The target is the sulfur carrier subunit of molybdopterin synthase from Secundilactobacillus, or possibly one domain of it. The site spans several strands, the neighboring loops and part of a helix.

Target sequence: MQLHVKLFAMLQEQLGDVIVVSVPEQPTADQIKQAIADASPNLRQVIGTARIAVNQEFTASGPLDVGTDDEIALIPPVSGG

Starting sequence of the 69-residue helical minibinder: MDELLRALSRVLNEEEYQEAVYKVRSIEALAEQARREAEAGKREPARTTAKYAVILIREFEEFLEEVLA

Modelled complex:
């Protein structure tokens, strides 16, 4: 399935407001992050420390029940100083 | 929030302190983005960004309750 992932902070500056990625149905947060990292290898470290949120709630581990009506966000930290 | 992190460095171990820094900087990044979006007149994006910042603040409070208990 294709997810539209809203980007924030430095990810938004480098990749735009939204990135579209292909993931399995009921993907884990790690699978979503991996798909984004595969599309943007130069940002893999930042994406690895970032967190996935669904409908304004940060996810736990495990499969996520997401569909096209859900808001998906990847929230990076400011790291490295 | 630098004063808060400085105070926490005196009571938290290295792993706890690094997690505190991570959480604080994430809050700061979202607050800055919400500010920029609001100044640009992007009401809905600013509202969404601010809500994520609030969620991070809540998680930070819970984190502090655990490590300072």

The target's site includes the nonpolar residues Phe8, Phe58 and Ile75, a loop running through Pro76, Pro77 and Val78, and polar residues such as Gln12, Arg51, Gln56 and Glu71. Every structure here, and every gain, loss or lack of effect, is computed rather than measured. The starting design has no reliably modelled position on the target. Each variant is made from the incumbent, the best design so far, and compared with it.

The first variant changes Ala29 to Met and Glu37 to Gln in the binder's helix 2, and Glu59 to Asp in helix 3. The set is predicted to be beneficial and becomes the incumbent. A defined complex appears: Met29 rests against target Ala9, Pro76, Pro77 and Val78, Gln37 hydrogen-bonds to target Gln12, and Asp59 forms a salt bridge with target Arg51 while touching target Phe58. All three make contacts, so none can be credited alone.

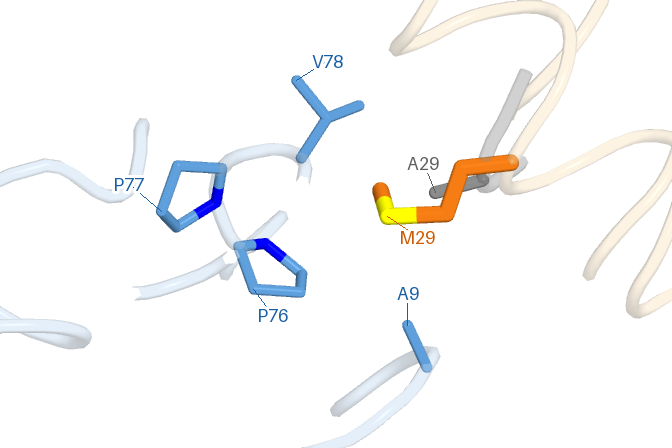
Ala29 to Met, with the old side chain gray, the new one orange, and target Ala9, Pro76, Pro77 and Val78 blue. In every panel, a dashed line is a polar contact in that particular model; a bond that most other predictions lack is treated as absent in the text.

Changing Ser26 to Glu, Met29 to Ala and Gln37 to Glu, all in helix 2, is predicted to be deleterious, and the incumbent stays. The binder no longer docks reliably. Ser26 only grazed target Val78, so losing the Met29 and Gln37 contacts is a plausible cause, although Glu26 may contribute.

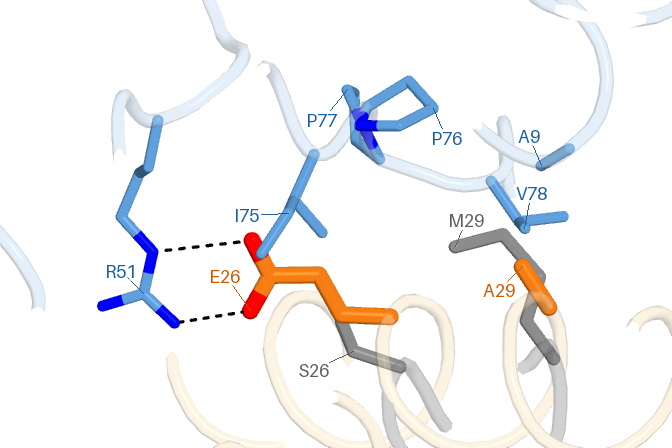
Met29 to Ala and Ser26 to Glu, near target Ala9, Arg51 and Ile75 through Val78.

Asp59 to Tyr, in helix 3, is predicted to be harmful and is dropped. The binder's placement becomes uncertain. Tyrosine could in principle stack on target Phe58, but it has no charge to pair with target Arg51, which suggests that the salt bridge matters.

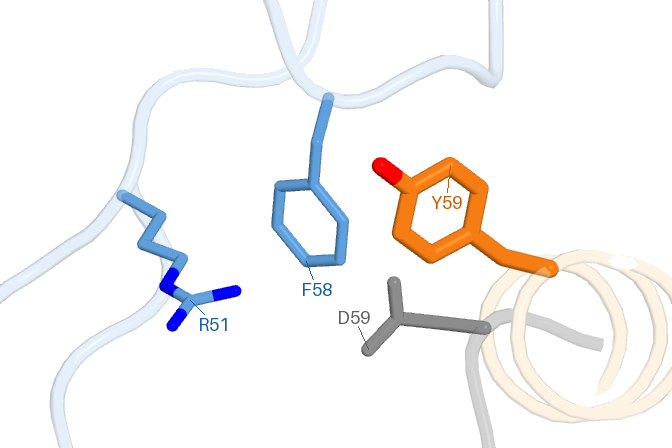
Asp59 to Tyr, with target Arg51 and Phe58.

In the same helix, Tyr52 to Trp is predicted to be deleterious and is not kept. Tyrosine lies against target Phe8, Glu71, Ala73 and Ile75 and hydrogen-bonds to Glu71, whereas tryptophan yields no dependable complex. The larger ring, which lacks the hydroxyl, probably fits this mixed surface poorly.

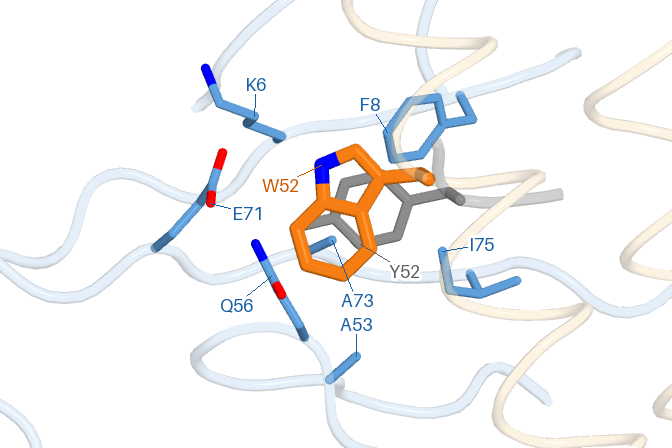
Tyr52 to Trp, among target Phe8, Glu71, Ala73 and Ile75.

The next variant pairs Tyr22 to Phe in helix 2 with Asp59 to Ile. It is predicted to be harmful and is discarded. Tyr22 lay against target Pro77 and Val78, but the variant has no settled position. Removing the charge at position 59 could again explain this, though the two substitutions are not separated.

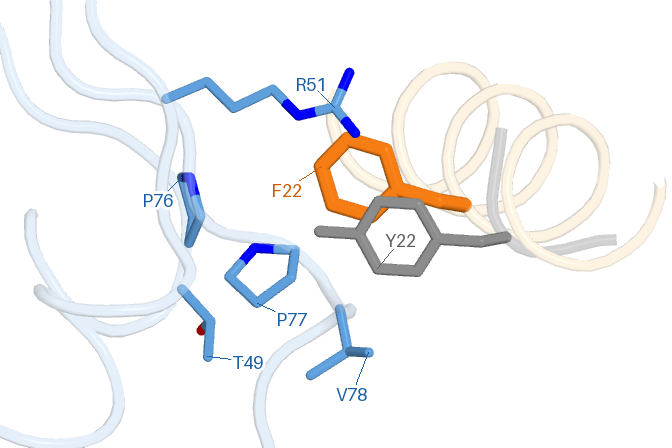
Tyr22 to Phe, near target Arg51, Pro76, Pro77 and Val78.

Ile55 to Val, in helix 3, is predicted to be helpful and is carried forward. Isoleucine touched target Gln56; valine touches both Gln56 and Phe58, and binder Tyr52 now reaches target Gln56 too. A smaller side chain can thus add contacts, perhaps by letting its helix sit closer.

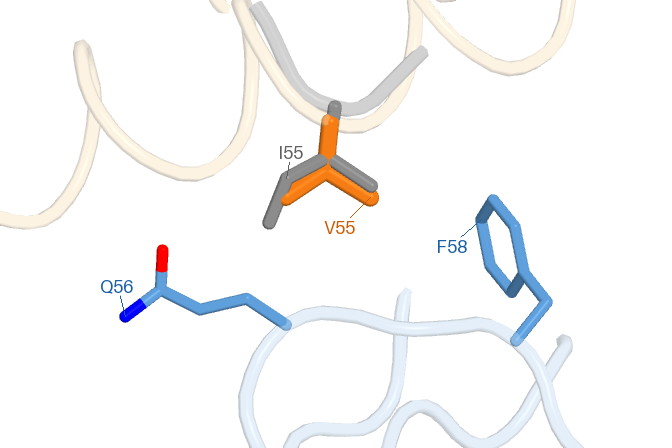
Ile55 to Val, with target Gln56 and Phe58.

Leu30 to Phe and Gln33 to Asp in helix 2, with Lys42 to Arg in the following loop, are together predicted to be beneficial, and all are kept. Leucine met only target Phe8, while the broader phenylalanine also reaches Ile75 and Pro76. Arg42 adds a salt bridge to target Asp17, and binder Tyr22 gains a hydrogen bond to the backbone of target Val78.

There are apparent costs. Asp33 gives up hydrogen bonds to target Gln12 and the Ala9 backbone, and sits near the like charge of target Glu13. Binder Tyr22, Met29 and Val55 lose touch with target Pro77, Ala9 and Phe58, respectively. A favorable set need not be favorable in every part.

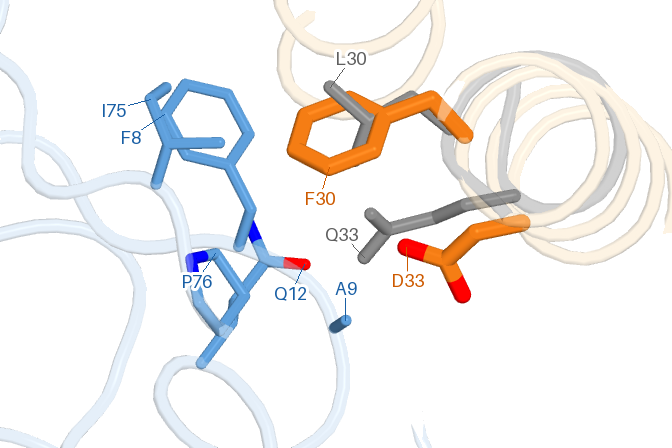
Leu30 to Phe and Gln33 to Asp, with target Phe8, Ala9, Gln12, Ile75 and Pro76.

Combining Ala7 to Val in helix 1 with Phe63 to Tyr in helix 3 is predicted to be helpful, giving a new incumbent. Neither position has a lasting contact with the target, before or after. Elsewhere, binder Val55 regains target Phe58 and binder Lys51 leaves target Gln56. The contacts do not clearly explain the gain.

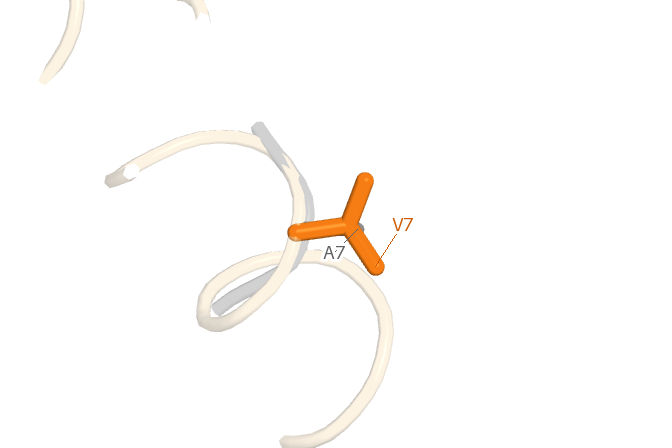
Ala7 to Val, with no target residue near enough to draw.

Ser26 to Gln, in helix 2, is predicted to be beneficial and is retained. Where serine only brushed target Val78, glutamine lies against it and hydrogen-bonds to the backbone of target Pro76. Its length presumably brings the amide within reach of that carbonyl, a polar partner available even in a loop of nonpolar residues.

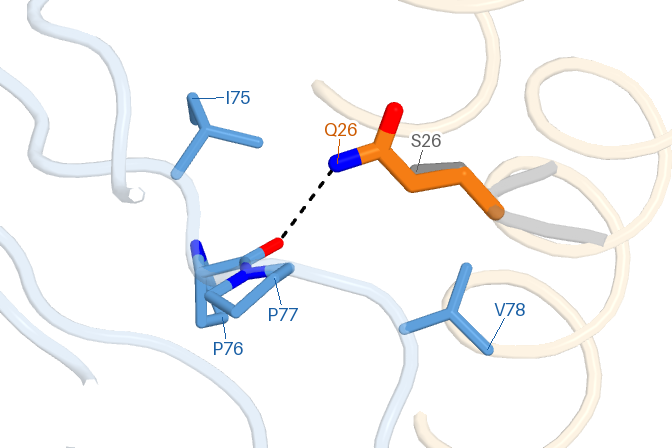
Ser26 to Gln, beside target Ile75 through Val78.

A variant with Tyr22 to Arg, Asp33 to Gln and Val55 to Ile is predicted to be strongly deleterious, so the incumbent stands. Gln33 recovers its hydrogen bonds, and binder Met29 again meets target Ala9. However, Arg22 loses the backbone bond to target Val78 and scarcely reaches that residue, while Ile55 loses target Phe58 and binder Tyr52 loses target Gln56. These losses seem to outweigh the repairs.

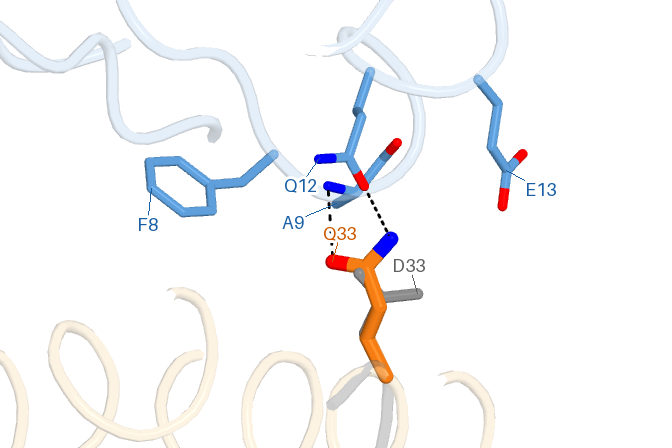
Asp33 to Gln, with target Phe8, Ala9, Gln12 and Glu13.

On its own, Tyr22 to Met is predicted to be neutral, and tyrosine stays. Methionine keeps the contact with target Val78 without the hydrogen bond. Binder Met29 gains target Ala9, while binder Gln26 slips off target Val78. Nonpolar contact may therefore matter more at position 22 than the hydrogen bond does.

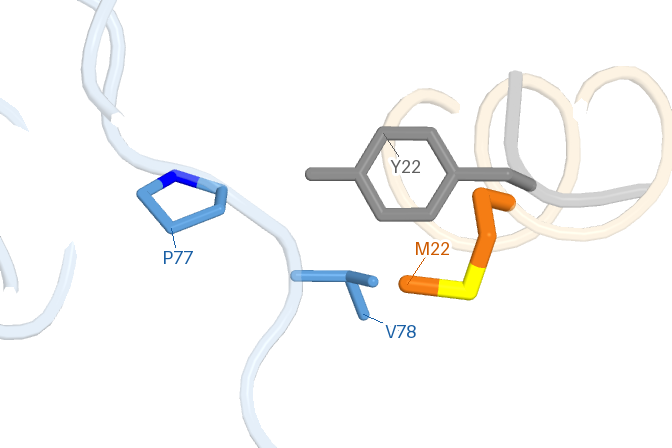
Tyr22 to Met, with target Pro77 and Val78.

Tyr22 to Arg, joined by Thr49 to Met and Leu56 to Asn in helix 3, is predicted to be very harmful and is rejected. No reliable complex remains. In the incumbent, these positions cover target Val78, Phe8, and Phe58 with Ile75, respectively. Polar asparagine probably suits its nonpolar neighbors poorly, and methionine may crowd target Phe8, but no single cause is isolated.

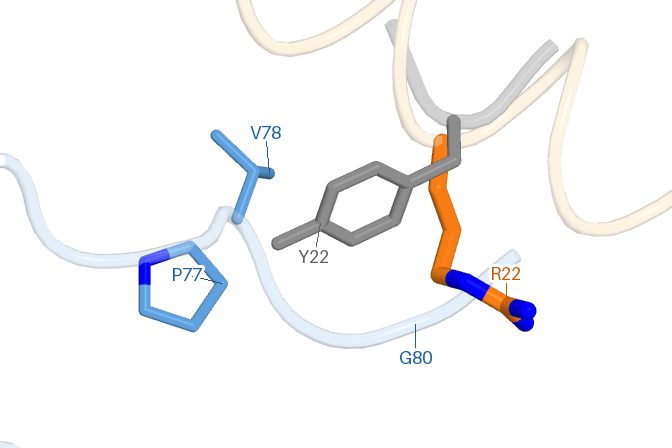
Tyr22 to Arg, near target Pro77, Val78 and Gly80.

Changing binder Lys51 to Arg, in helix 3, is predicted to be harmless but brings no gain and is not adopted. A salt bridge with target Glu71 gives way to contact with target Gln56, apparently an even trade.

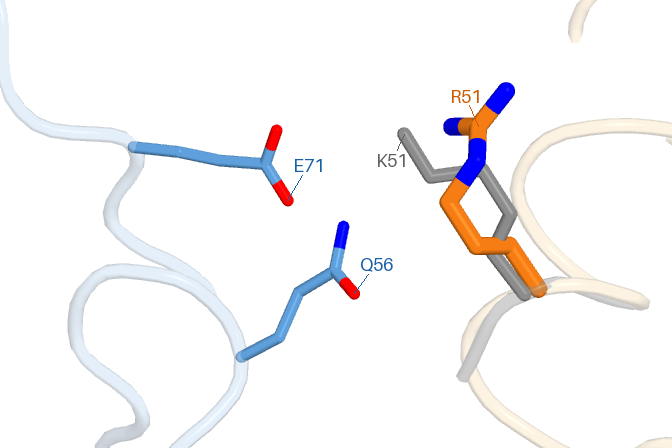
Binder Lys51 to Arg, with target Gln56 and Glu71.

Met29 to Ile together with Val55 to Ile is predicted to be strongly deleterious, and neither is kept. Ile29 still touches target Val78, as methionine did. With Ile55, the contact to target Phe58 disappears again, as does that between binder Tyr52 and target Gln56. This agrees with the earlier preference for valine, although branching at position 29 may add to the penalty.

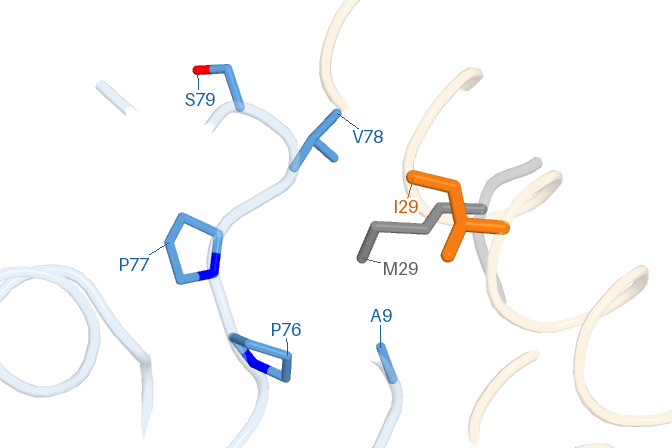
Met29 to Ile, near target Ala9 and Pro76 through Ser79.

Phe30 to Arg, in helix 2, is predicted to be very harmful, so phenylalanine remains. The ring covered target Phe8, Ile75 and Pro76, and without it the binder cannot be placed with confidence. Burying a charge against this nonpolar patch is likely to be costly.

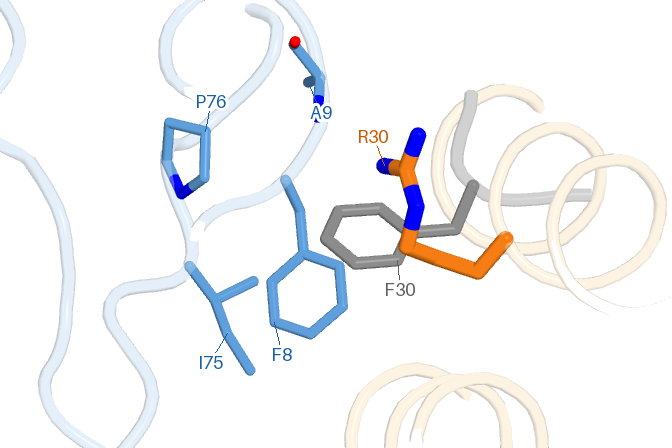
Phe30 to Arg, with target Phe8, Ala9, Ile75 and Pro76.

Three helix 2 substitutions, Tyr22 to Thr, Arg25 to Val and Gln26 to Met, are jointly predicted to be strongly deleterious and are set aside. Val25 maintains contact with target Val78, but the short Thr22 hardly reaches it. Met26 touches target Pro77 and Val78 without the backbone bond to Pro76, and binder Phe30 loses that proline as well. New contacts from binder Met29 and Pro45 to target Ala9 and Asp17, respectively, do not appear to compensate.

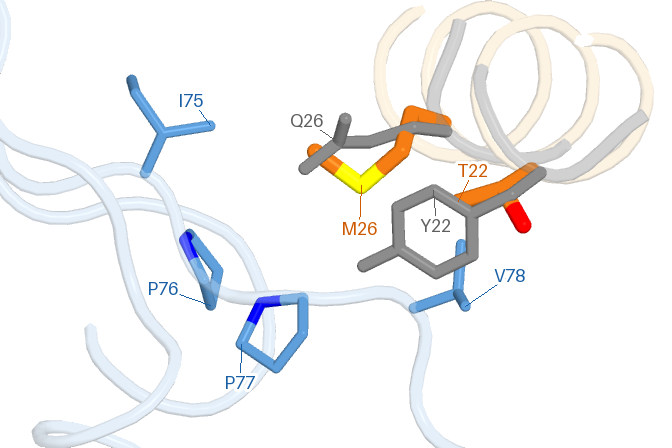
Gln26 to Met and Tyr22 to Thr, beside target Ile75 through Val78.

Pairing Tyr22 to Met with Val55 to Arg is predicted to be very harmful, leaving the incumbent unchanged. Met22 still touches target Val78 and was neutral alone, which points to Arg55. That residue keeps target Gln56 but loses target Phe58, and binder Arg58 loses its hydrogen bond to the backbone of target Gln56. Like isoleucine, arginine may be too large here.

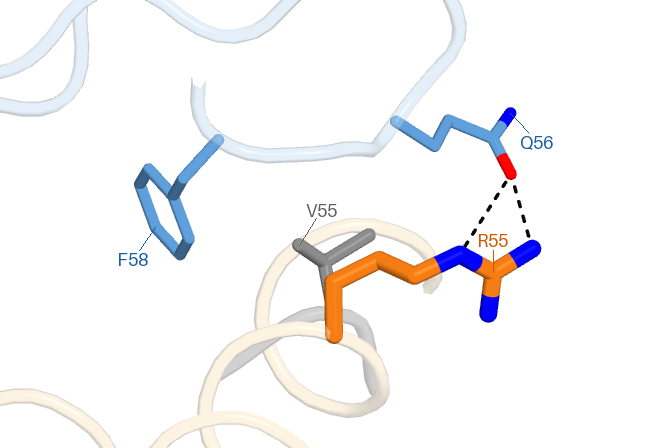
Val55 to Arg, with target Gln56 and Phe58.

The best design overall is the incumbent established by Ser26 to Gln. It also carries Val7, Met29, Phe30, Asp33, Gln37, Arg42, Val55, Asp59 and Tyr63. It is predicted to be far better than the start, with a confidently modelled interface.

Final sequence: MDELLRVLSRVLNEEEYQEAVYKVRQIEMFAEDARRQAEAGRREPARTTAKYAVVLIRDFEEYLEEVLA

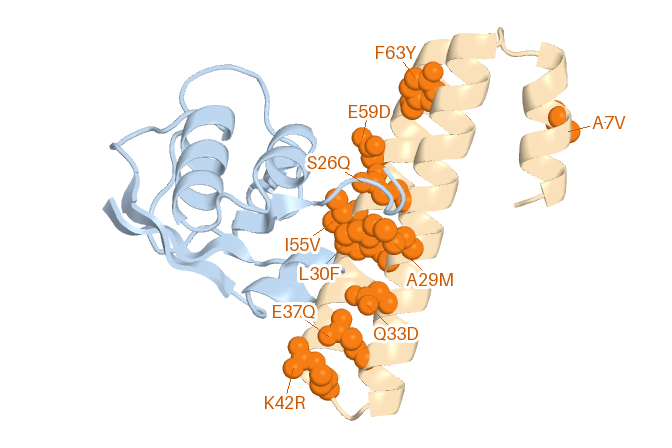
The final complex, with the target pale blue, the binder pale orange, and side chains that differ from the start as orange spheres.

For this target, the predictions favor a binder whose helices 2 and 3 cover the nonpolar surface around target Phe8, Phe58 and Ile75. Single substitutions support phenylalanine at binder position 30, tyrosine at 52 and the compact valine at 55, with Leu56 contributing alongside in the model. Along the target's Pro76 to Val78 loop, they favor a sizeable uncharged residue such as tyrosine or methionine at binder position 22, and a glutamine at 26 that reaches the backbone. At the rim, they favor aspartate at 59, opposite target Arg51. Binder Met29, Gln37 and Arg42 also make contacts, but are supported only as members of groups.

The predictions disfavor arginine at binder position 30, tryptophan at 52, larger side chains at 55 and loss of the negative charge at 59. With less certainty, because other substitutions accompanied them, they also argue against arginine or threonine at 22 and a polar residue at 56.